# Editing a nanobody against a methyltransferase DNA-binding domain

A loop proline, flanked by alanines and close to an arginine and a glutamate, is the landmark of this binding site. It belongs to the target, a methylated-DNA-[protein]-cysteine S-methyltransferase DNA binding domain-containing protein from Piscirickettsiaceae. Every structure and binding outcome here comes from computation, not experiment.

Target sequence: MTDSTNFKKIWCMVKKIPSGRVSTYGEIARMSGLPRRARLVGTALRAAPAEFDLPWHRVINAQGKISFAIDSERFKQQKALLQEEGVVFRAGVIKLEDFAWKESCDELLWRV

Starting nanobody: QLQLVESGGGLVQPGGSLRLSCAASGFTFDAFFDAWVRQPHGKGLEYIATISTIIDYTWYSDSVKGRFTISRDNAKNTLYLQMNSLKPEDTAMYYCAKTQGYFGGTYTLDYKGQGTQVTVSS

Modelled complex:
């Protein structure tokens, strides 16, 4: 099934984000071979079984912000998990130049 | 308007079998997981089986693994739980549930039916 294949690509990519680093929905989509499918990354994270233990908290939006509402429990949870890993928020924003996971597609291929 | 109706519960002897059904109406299939949860008398809810609506994936708690089978008939919008080798500790109210997904380390219990009682007694 097309959706299950794409979801597995996204899950595999999200699992590779190192502790203390973040990526964006758009960048995960691009690295998964699904450019311009940033919304599908969010859908895939929701569809992942809990037992996969994906580091969903390491995925943020392109503005360096958590996508959940600022006063929600999920916002607080994601922020706490990122802070525990050493990610710094300044006025609710993560500086992507400091914390973005910078893995090239060529580097991923050579790691096989 | 959204409705989940469980059926198939009852009294059964240890070692027996039951098949629970859950009919869903008014849903648009936007839930990513269907689940069976149970609540023994005086205790909290326990997720016992889940099935993904989009990939070939099922999960079972250790307490039921190997004895229970979750399945779904999409054409009938019906969720099933085949319960074999039943034990007295399986006695509980059984609920089907739909969740919009996994966020923040737990499944949300977005929709739950009214339940069907399963009693396993000699």
């Amino acid at each position: 099934m097309t959706d299950s294949t794409n979801f597995k690509k996204i899950w595999c990519m999200v699992k590779k984000i190192p502790s203390g680093r973040v990526s964006t929905y758009g960048e995960i989509a691009r690295m998964s071979g699904l450019p311009r499918r940033a919304r599908l990354v969010g859908t895939a994270l929701r569809a992942a079984p809990a037992e996969f233990d994906l580091p969903w908290h390491r995925v943020i939006n392109a503005q360096g912000k958590i996508s959940f509402a600022i006063d929600s429990e999920r916002f607080k949870q994601q922020k706490a998990l990122l802070q525990e890993e050493g990610v710094v928020f300044r006025a609710g924003v993560i500086k992507l130049e400091d914390f973005a996971w910078k893995e090239s597609c060529d580097e991923l291929l050579w790691r096989v | 308007q959204l409705q989940l109706v469980e059926s198939g519960g009852g009294l059964v002897q240890p070692g027996g079998s039951l098949r629970l059904s859950c009919a869903a109406s008014g849903f648009t299939f936007d839930a990513f997981f269907d689940a069976w949860v149970r609540q023994p008398h005086g205790k909290g809810l326990e997720y016992i089986a889940t099935i993904s609506t989009i990939i070939d994936y099922t999960w079972y708690s250790d307490s039921v693994k190997g004895r229970f089978t979750i399945s779904r008939d999409n054409a009938k919008n019906t969720l099933y739980l085949q319960m074999n080798s039943l034990k007295p500790e399986d006695t509980a109210m059984y609920y089907c549930a739909k969740t919009q997904g996994y966020f923040g380390g737990t499944y949300t219990l977005d929709y739950k039916g009214q339940g069907t009682q399963v009693t396993v007694s000699s």

Each step edits the parent, meaning the best design so far. Edited residues are always the binder's, and CDR1, CDR2 and CDR3 are its binding loops. Numbering runs sequentially along each chain and follows no antibody scheme.

## I54->Q and Y107->M

What happens with I54->Q in CDR2 and Y107->M in CDR3? Predicted binding is much weaker, and the parent stays.

In the parent, I54 rests against target F7 while Y107 grazes target A50. The variant has no reliable pose. Polar glutamine may suit F7 poorly, but the edits cannot be judged separately.

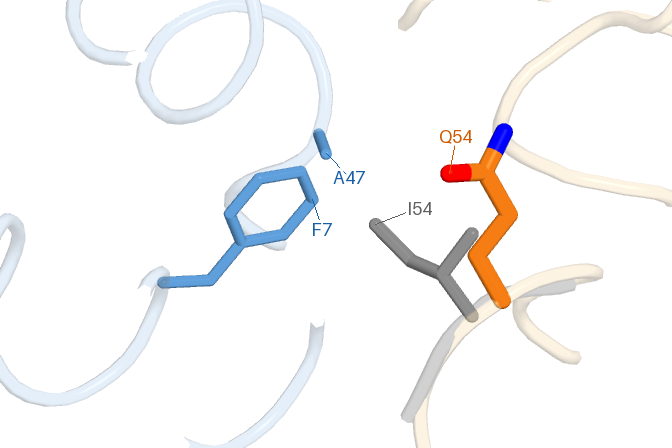
I54->Q laid on the parent's pose near target F7 and A47, with the old side chain gray, the new orange and target residues blue. Dashes in these pictures mark polar contacts in a single prediction; some don't hold up in repeat predictions, and the text doesn't count them.

## F32->Y and Y107->A

How does F32->Y in CDR1 fare alongside Y107->A? The modelled interaction gets far weaker, so both are dropped.

F32 lies against target T43, R46 and A47. Tyrosine adds a hydroxyl there, while alanine removes the ring near target A50. With the variant's placement uncertain, either could be responsible.

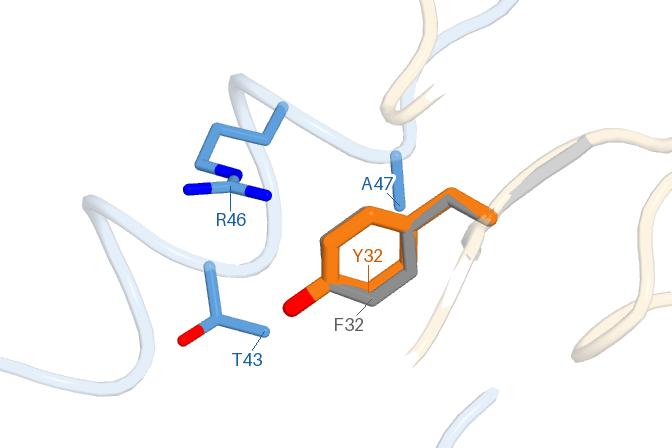
F32->Y laid on the parent's pose beside target T43, R46 and A47.

## I54->V and G105->E

What follows from I54->V with G105->E in CDR3? The pair makes predicted binding much weaker and is discarded.

Valine shortens the side chain touching target F7, and glutamate puts bulk and charge where glycine brushes target Q77. No dependable pose shows which matters more.

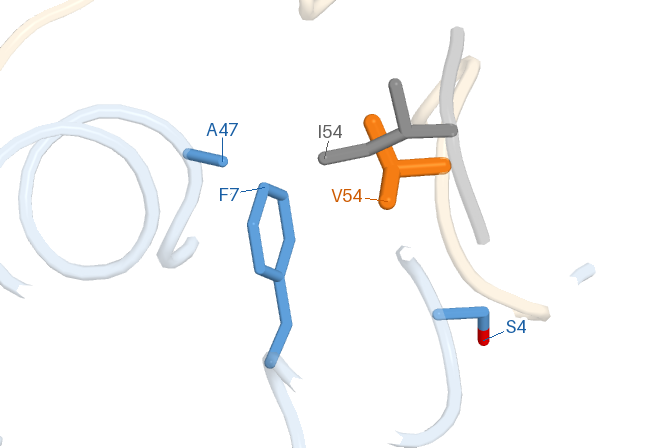
I54->V with target S4, F7 and A47.

## F32->P and W59->Y

What do F32->P and W59->Y, at the edge of CDR2, do together? The modelled interaction gets stronger, and this variant becomes the parent.

P32 keeps only target A47 from phenylalanine's contacts. Y59 still leans on target E51, without tryptophan's hydrogen bond. CDR3 shifts too: Q100 meets target R46, G101 forms a backbone hydrogen bond with it, and Y107 reaches target P49. Meanwhile Y102 leaves target A50, and G104 loses its bond to target Q77. The smaller residues may let the loops settle differently, though neither earns the credit alone.

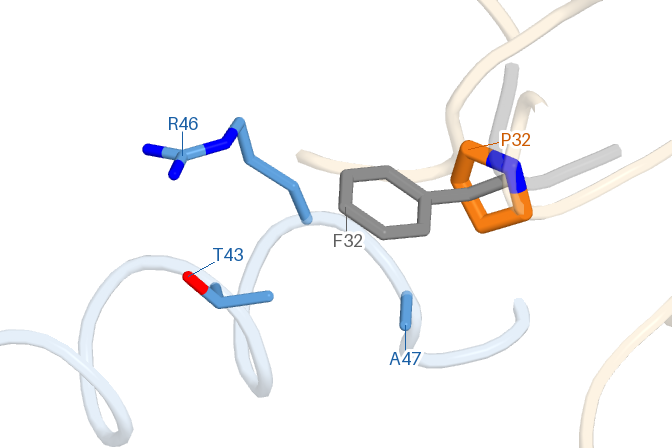
F32->P with target T43, R46 and A47.

## G101->S and Y107->V

How does CDR3 take G101->S and Y107->V? Predicted binding is far weaker, leaving the parent in place.

G101 bonds to the backbone of target R46. Y107 now lies along target P49, A50 and E51, hydrogen-bonding to E51 and the A50 backbone. The variant cannot be placed reliably. Valine lacks tyrosine's reach and hydroxyl, and serine may alter the backbone, so both are suspects.

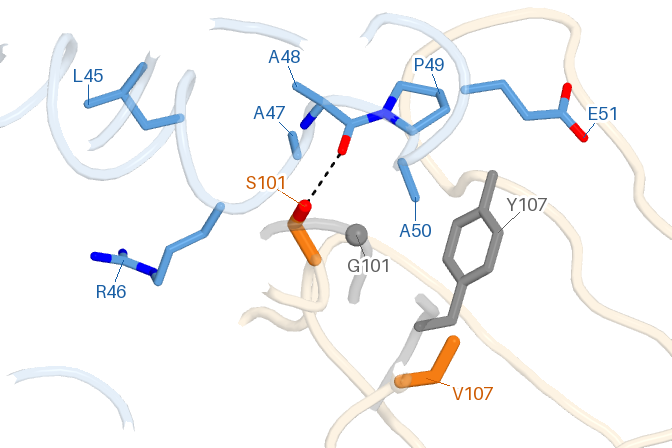
G101->S and Y107->V with the target stretch from L45 to E51.

## Y57->L

What does Y57->L in CDR2 do alone? It makes the modelled interaction much weaker and is not kept.

Y57 presses on target P49 and F52 and hydrogen-bonds to E51. Leucine is hydrophobic but has neither ring nor hydroxyl, which plausibly explains why no convincing pose remains.

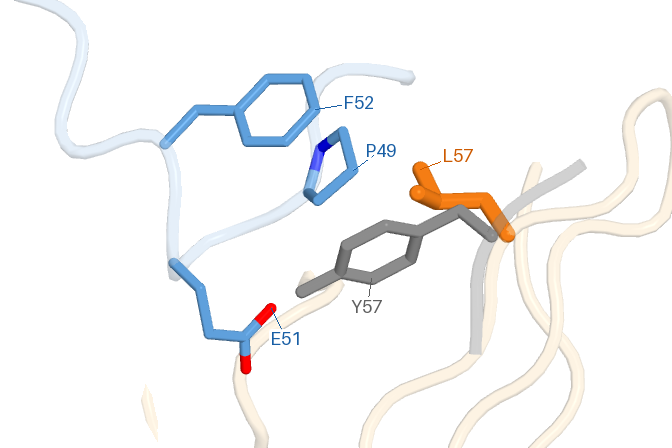
Y57->L laid on the parent's pose beside target P49, E51 and F52.

## F33->Y and F103->Y

What comes of adding hydroxyls through F33->Y in CDR1 and F103->Y in CDR3? Much weaker predicted binding results, so both phenylalanines stay.

F33 covers target A47, A48 and P49, while F103 meets target W56 and R74. Burying a hydroxyl without a partner is costly. That could apply at either position, but the variant's pose is too uncertain to tell.

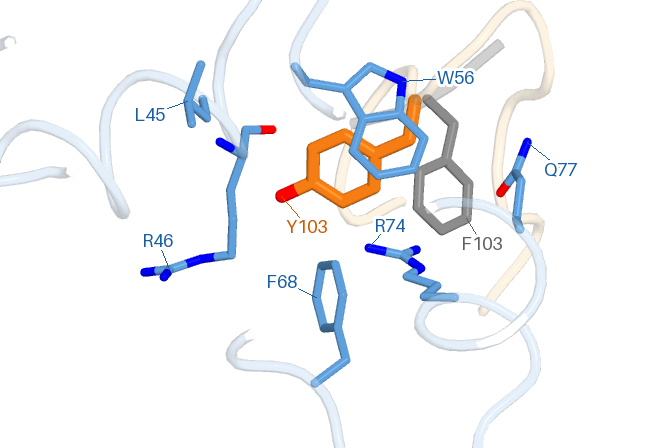
F103->Y with target residues including W56, F68 and R74.

## Y102->F

Does removing a CDR3 hydroxyl with Y102->F matter? Predicted binding is about the same, and the parent is retained.

Both rings contact target L45, R46, W56 and F68. Phenylalanine gives up target R74, and binder I55 loses target S4. In this parent, the ring appears to matter more than its hydroxyl.

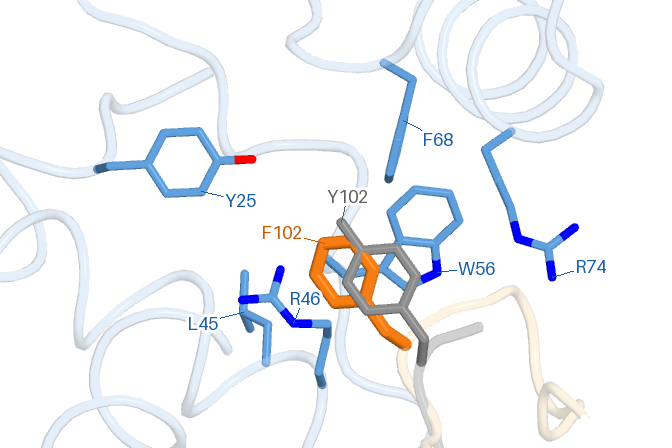
Y102->F with target residues including L45, R46, W56, F68 and R74.

## Y59->G and Y102->R

Where do Y59->G and Y102->R lead? The modelled interaction gets far weaker, and neither carries forward.

Glycine removes the side chain resting on target E51. Arginine brings positive charge close to target R46 and R74. Lost packing and repulsion are both plausible, with no trustworthy pose to distinguish them.

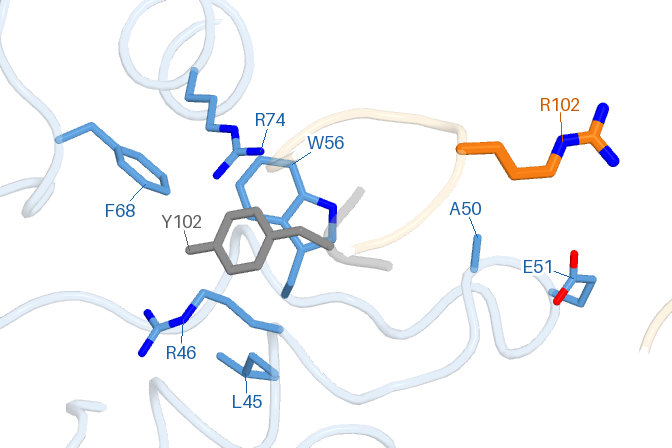
Y102->R laid on the parent's pose near target R46, W56, F68 and R74.

## Y57->R and Y102->R

What if Y102->R comes with Y57->R instead? Predicted binding is again much weaker, and the parent stands.

Arginine at 57 could in principle pair with target E51, but it sacrifices the ring against target P49 and F52. The ring at 102 goes too, and no clear binding arrangement emerges.

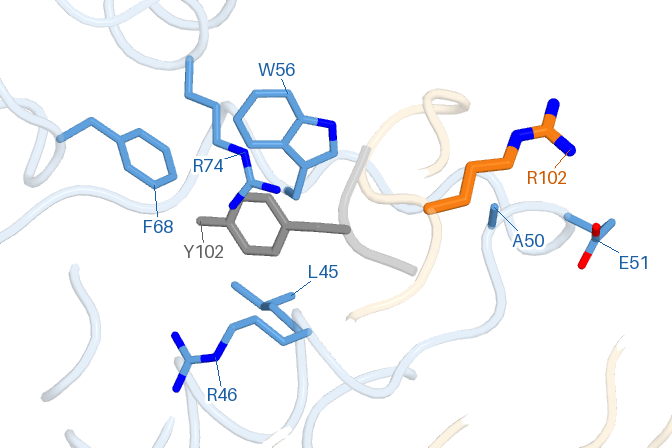
Y102->R laid on the parent's pose near target L45, R46, E51 and R74.

## Q100->T

How does Q100->T in CDR3 compare? The modelled interaction gets weaker, so glutamine remains.

Q100 lies against target R46, which the shorter threonine hardly reaches. Binder G101 also loses its backbone bond to R46, although Y102 gains target A50. Threonine's branching near the backbone may disturb the neighboring residues.

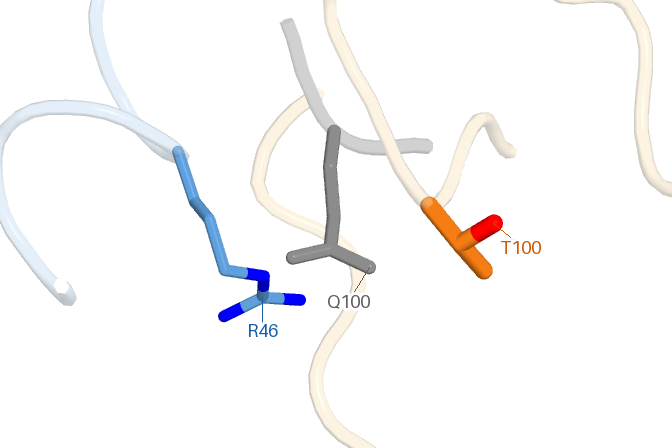
Q100->T with target R46.

## I54->V and G101->P

What happens when I54->V is paired with G101->P? Predicted binding is stronger, making this the new parent.

I54 contacts target S4 and F7, whereas V54 only skims F7 and A47. P101 trades glycine's backbone bond with target R46 for packing against it, and its backbone now bonds to target R74. Binder Q100 moves from R46 to a hydrogen bond with R74, Y102 gains target Q77, F103 gains target H57, and P32 loses target A47.

Proline may hold CDR3 in a useful shape, though its effect is not isolated. Valine is evidently acceptable here, so its earlier setback may reflect G105->E or the different parent.

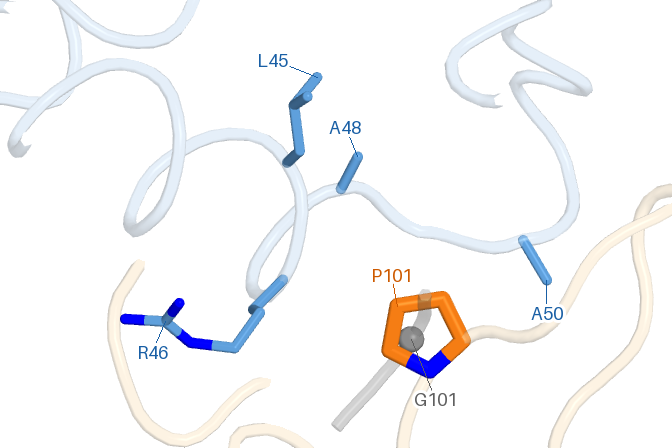
G101->P with target L45, R46, A48 and A50.

## V54->A and Y102->F

How does this parent respond to V54->A with Y102->F? Its modelled interaction gets much weaker, and both edits are dropped.

A54 has no lasting target contact. F102 keeps tyrosine's contacts with target R74 and Q77 and adds E73. The earlier neutral Y102->F step points toward alanine as the cause, but the ring now has different neighbors, so doubt remains.

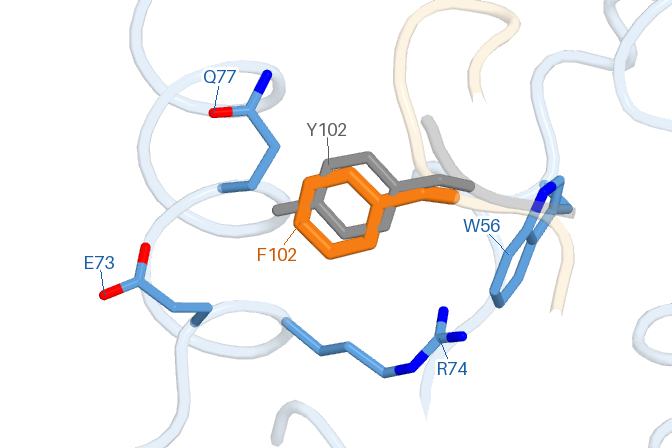
Y102->F with target W56, E73, R74 and Q77.

## Y102->T

What does Y102->T do by itself? Predicted binding is far weaker, so tyrosine stays.

Threonine retains a hydroxyl but lacks the broad ring lying against target R74 and Q77. The variant has no reliable pose, consistent with a need for that aromatic surface.

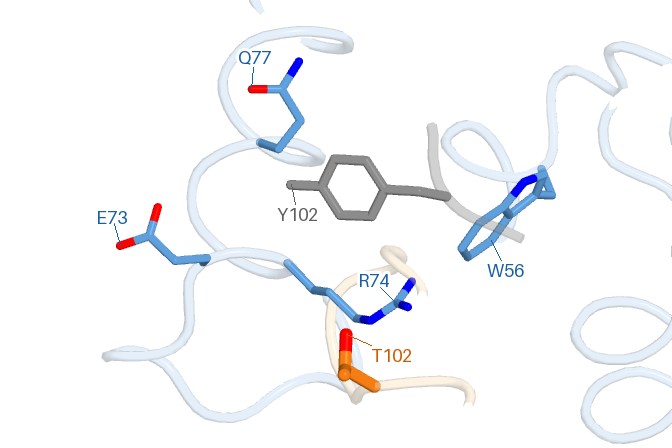
Y102->T laid on the parent's pose beside target W56, E73, R74 and Q77.

## Y102->R and G105->E

What about the opposite charges of Y102->R and G105->E? Together they make the modelled interaction much weaker, and the parent is unchanged.

Arginine replaces the ring beside target R74, while glutamate replaces a glycine grazing target A50 and D53. Each could face a like charge, although the variant's placement is uncertain.

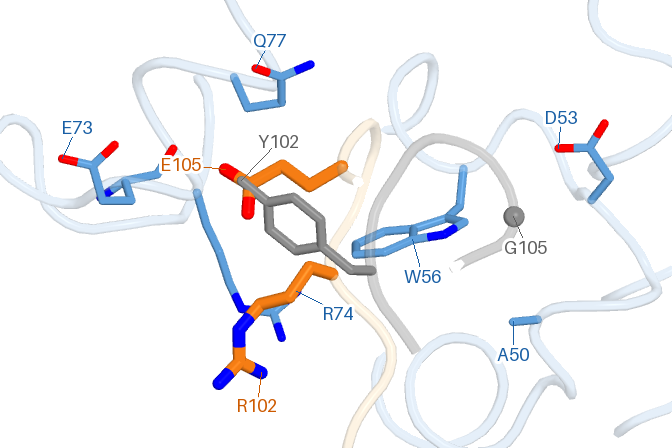
Y102->R and G105->E laid on the parent's pose near target A50, D53, R74 and Q77.

## F29->S

What is the effect of F29->S in CDR1? Predicted binding is stronger, and the edit is kept.

Neither residue touches the target consistently. Binder T108 gains a hydrogen bond to target R74, but the contacts do not explain how an edit in another loop produces it.

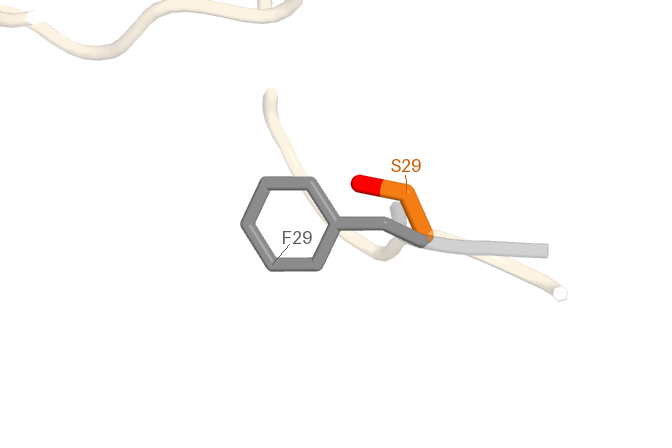
F29->S, with no target residue close enough to draw.

## What the target wants from a binder

The best design carries F29->S, F32->P, I54->V, W59->Y and G101->P. Its interface is confidently modelled, and its predicted binding is much stronger than the starting design's.

Final nanobody: QLQLVESGGGLVQPGGSLRLSCAASGFTSDAPFDAWVRQPHGKGLEYIATISTVIDYTYYSDSVKGRFTISRDNAKNTLYLQMNSLKPEDTAMYYCAKTQPYFGGTYTLDYKGQGTQVTVSS

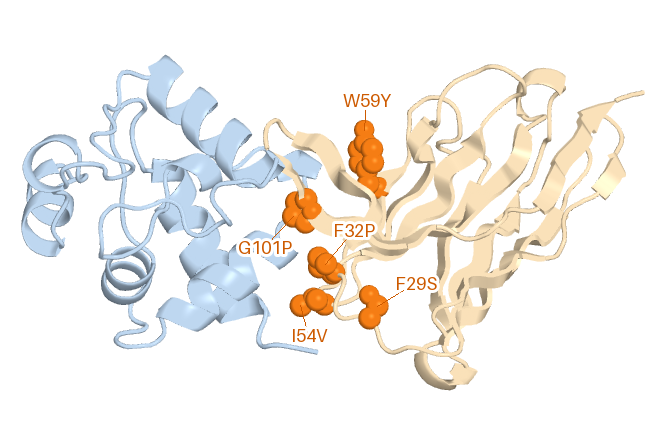
The final complex, with the target pale blue, the binder pale orange and side chains that differ from the start as orange spheres.

Around the target's P49 loop, the predictions favor aromatic binder residues: F33 and Y59 for packing, and Y57 and Y107 for packing plus hydrogen bonds to target E51. Hydrophobic V54 and I55 cover target F7, with I55 also reaching W11.

At the target's arginines, the favored design has D30 in a salt bridge with R46, and P32 and P101 packed against it. Binder Q100, P101, Y102 and T108 gather around target R74, with an aromatic ring preferred at 102. F103 sits among target W56, H57, R74, Q77, Q78 and L81.

The predictions argue against losing the ring at binder position 57 or 102, or shortening Q100 to threonine. Paired edits suggest, less certainly, avoiding arginine at 102, glutamate at 105, glutamine or alanine at 54, nonaromatic residues at 107, and added hydroxyls at 33 and 103.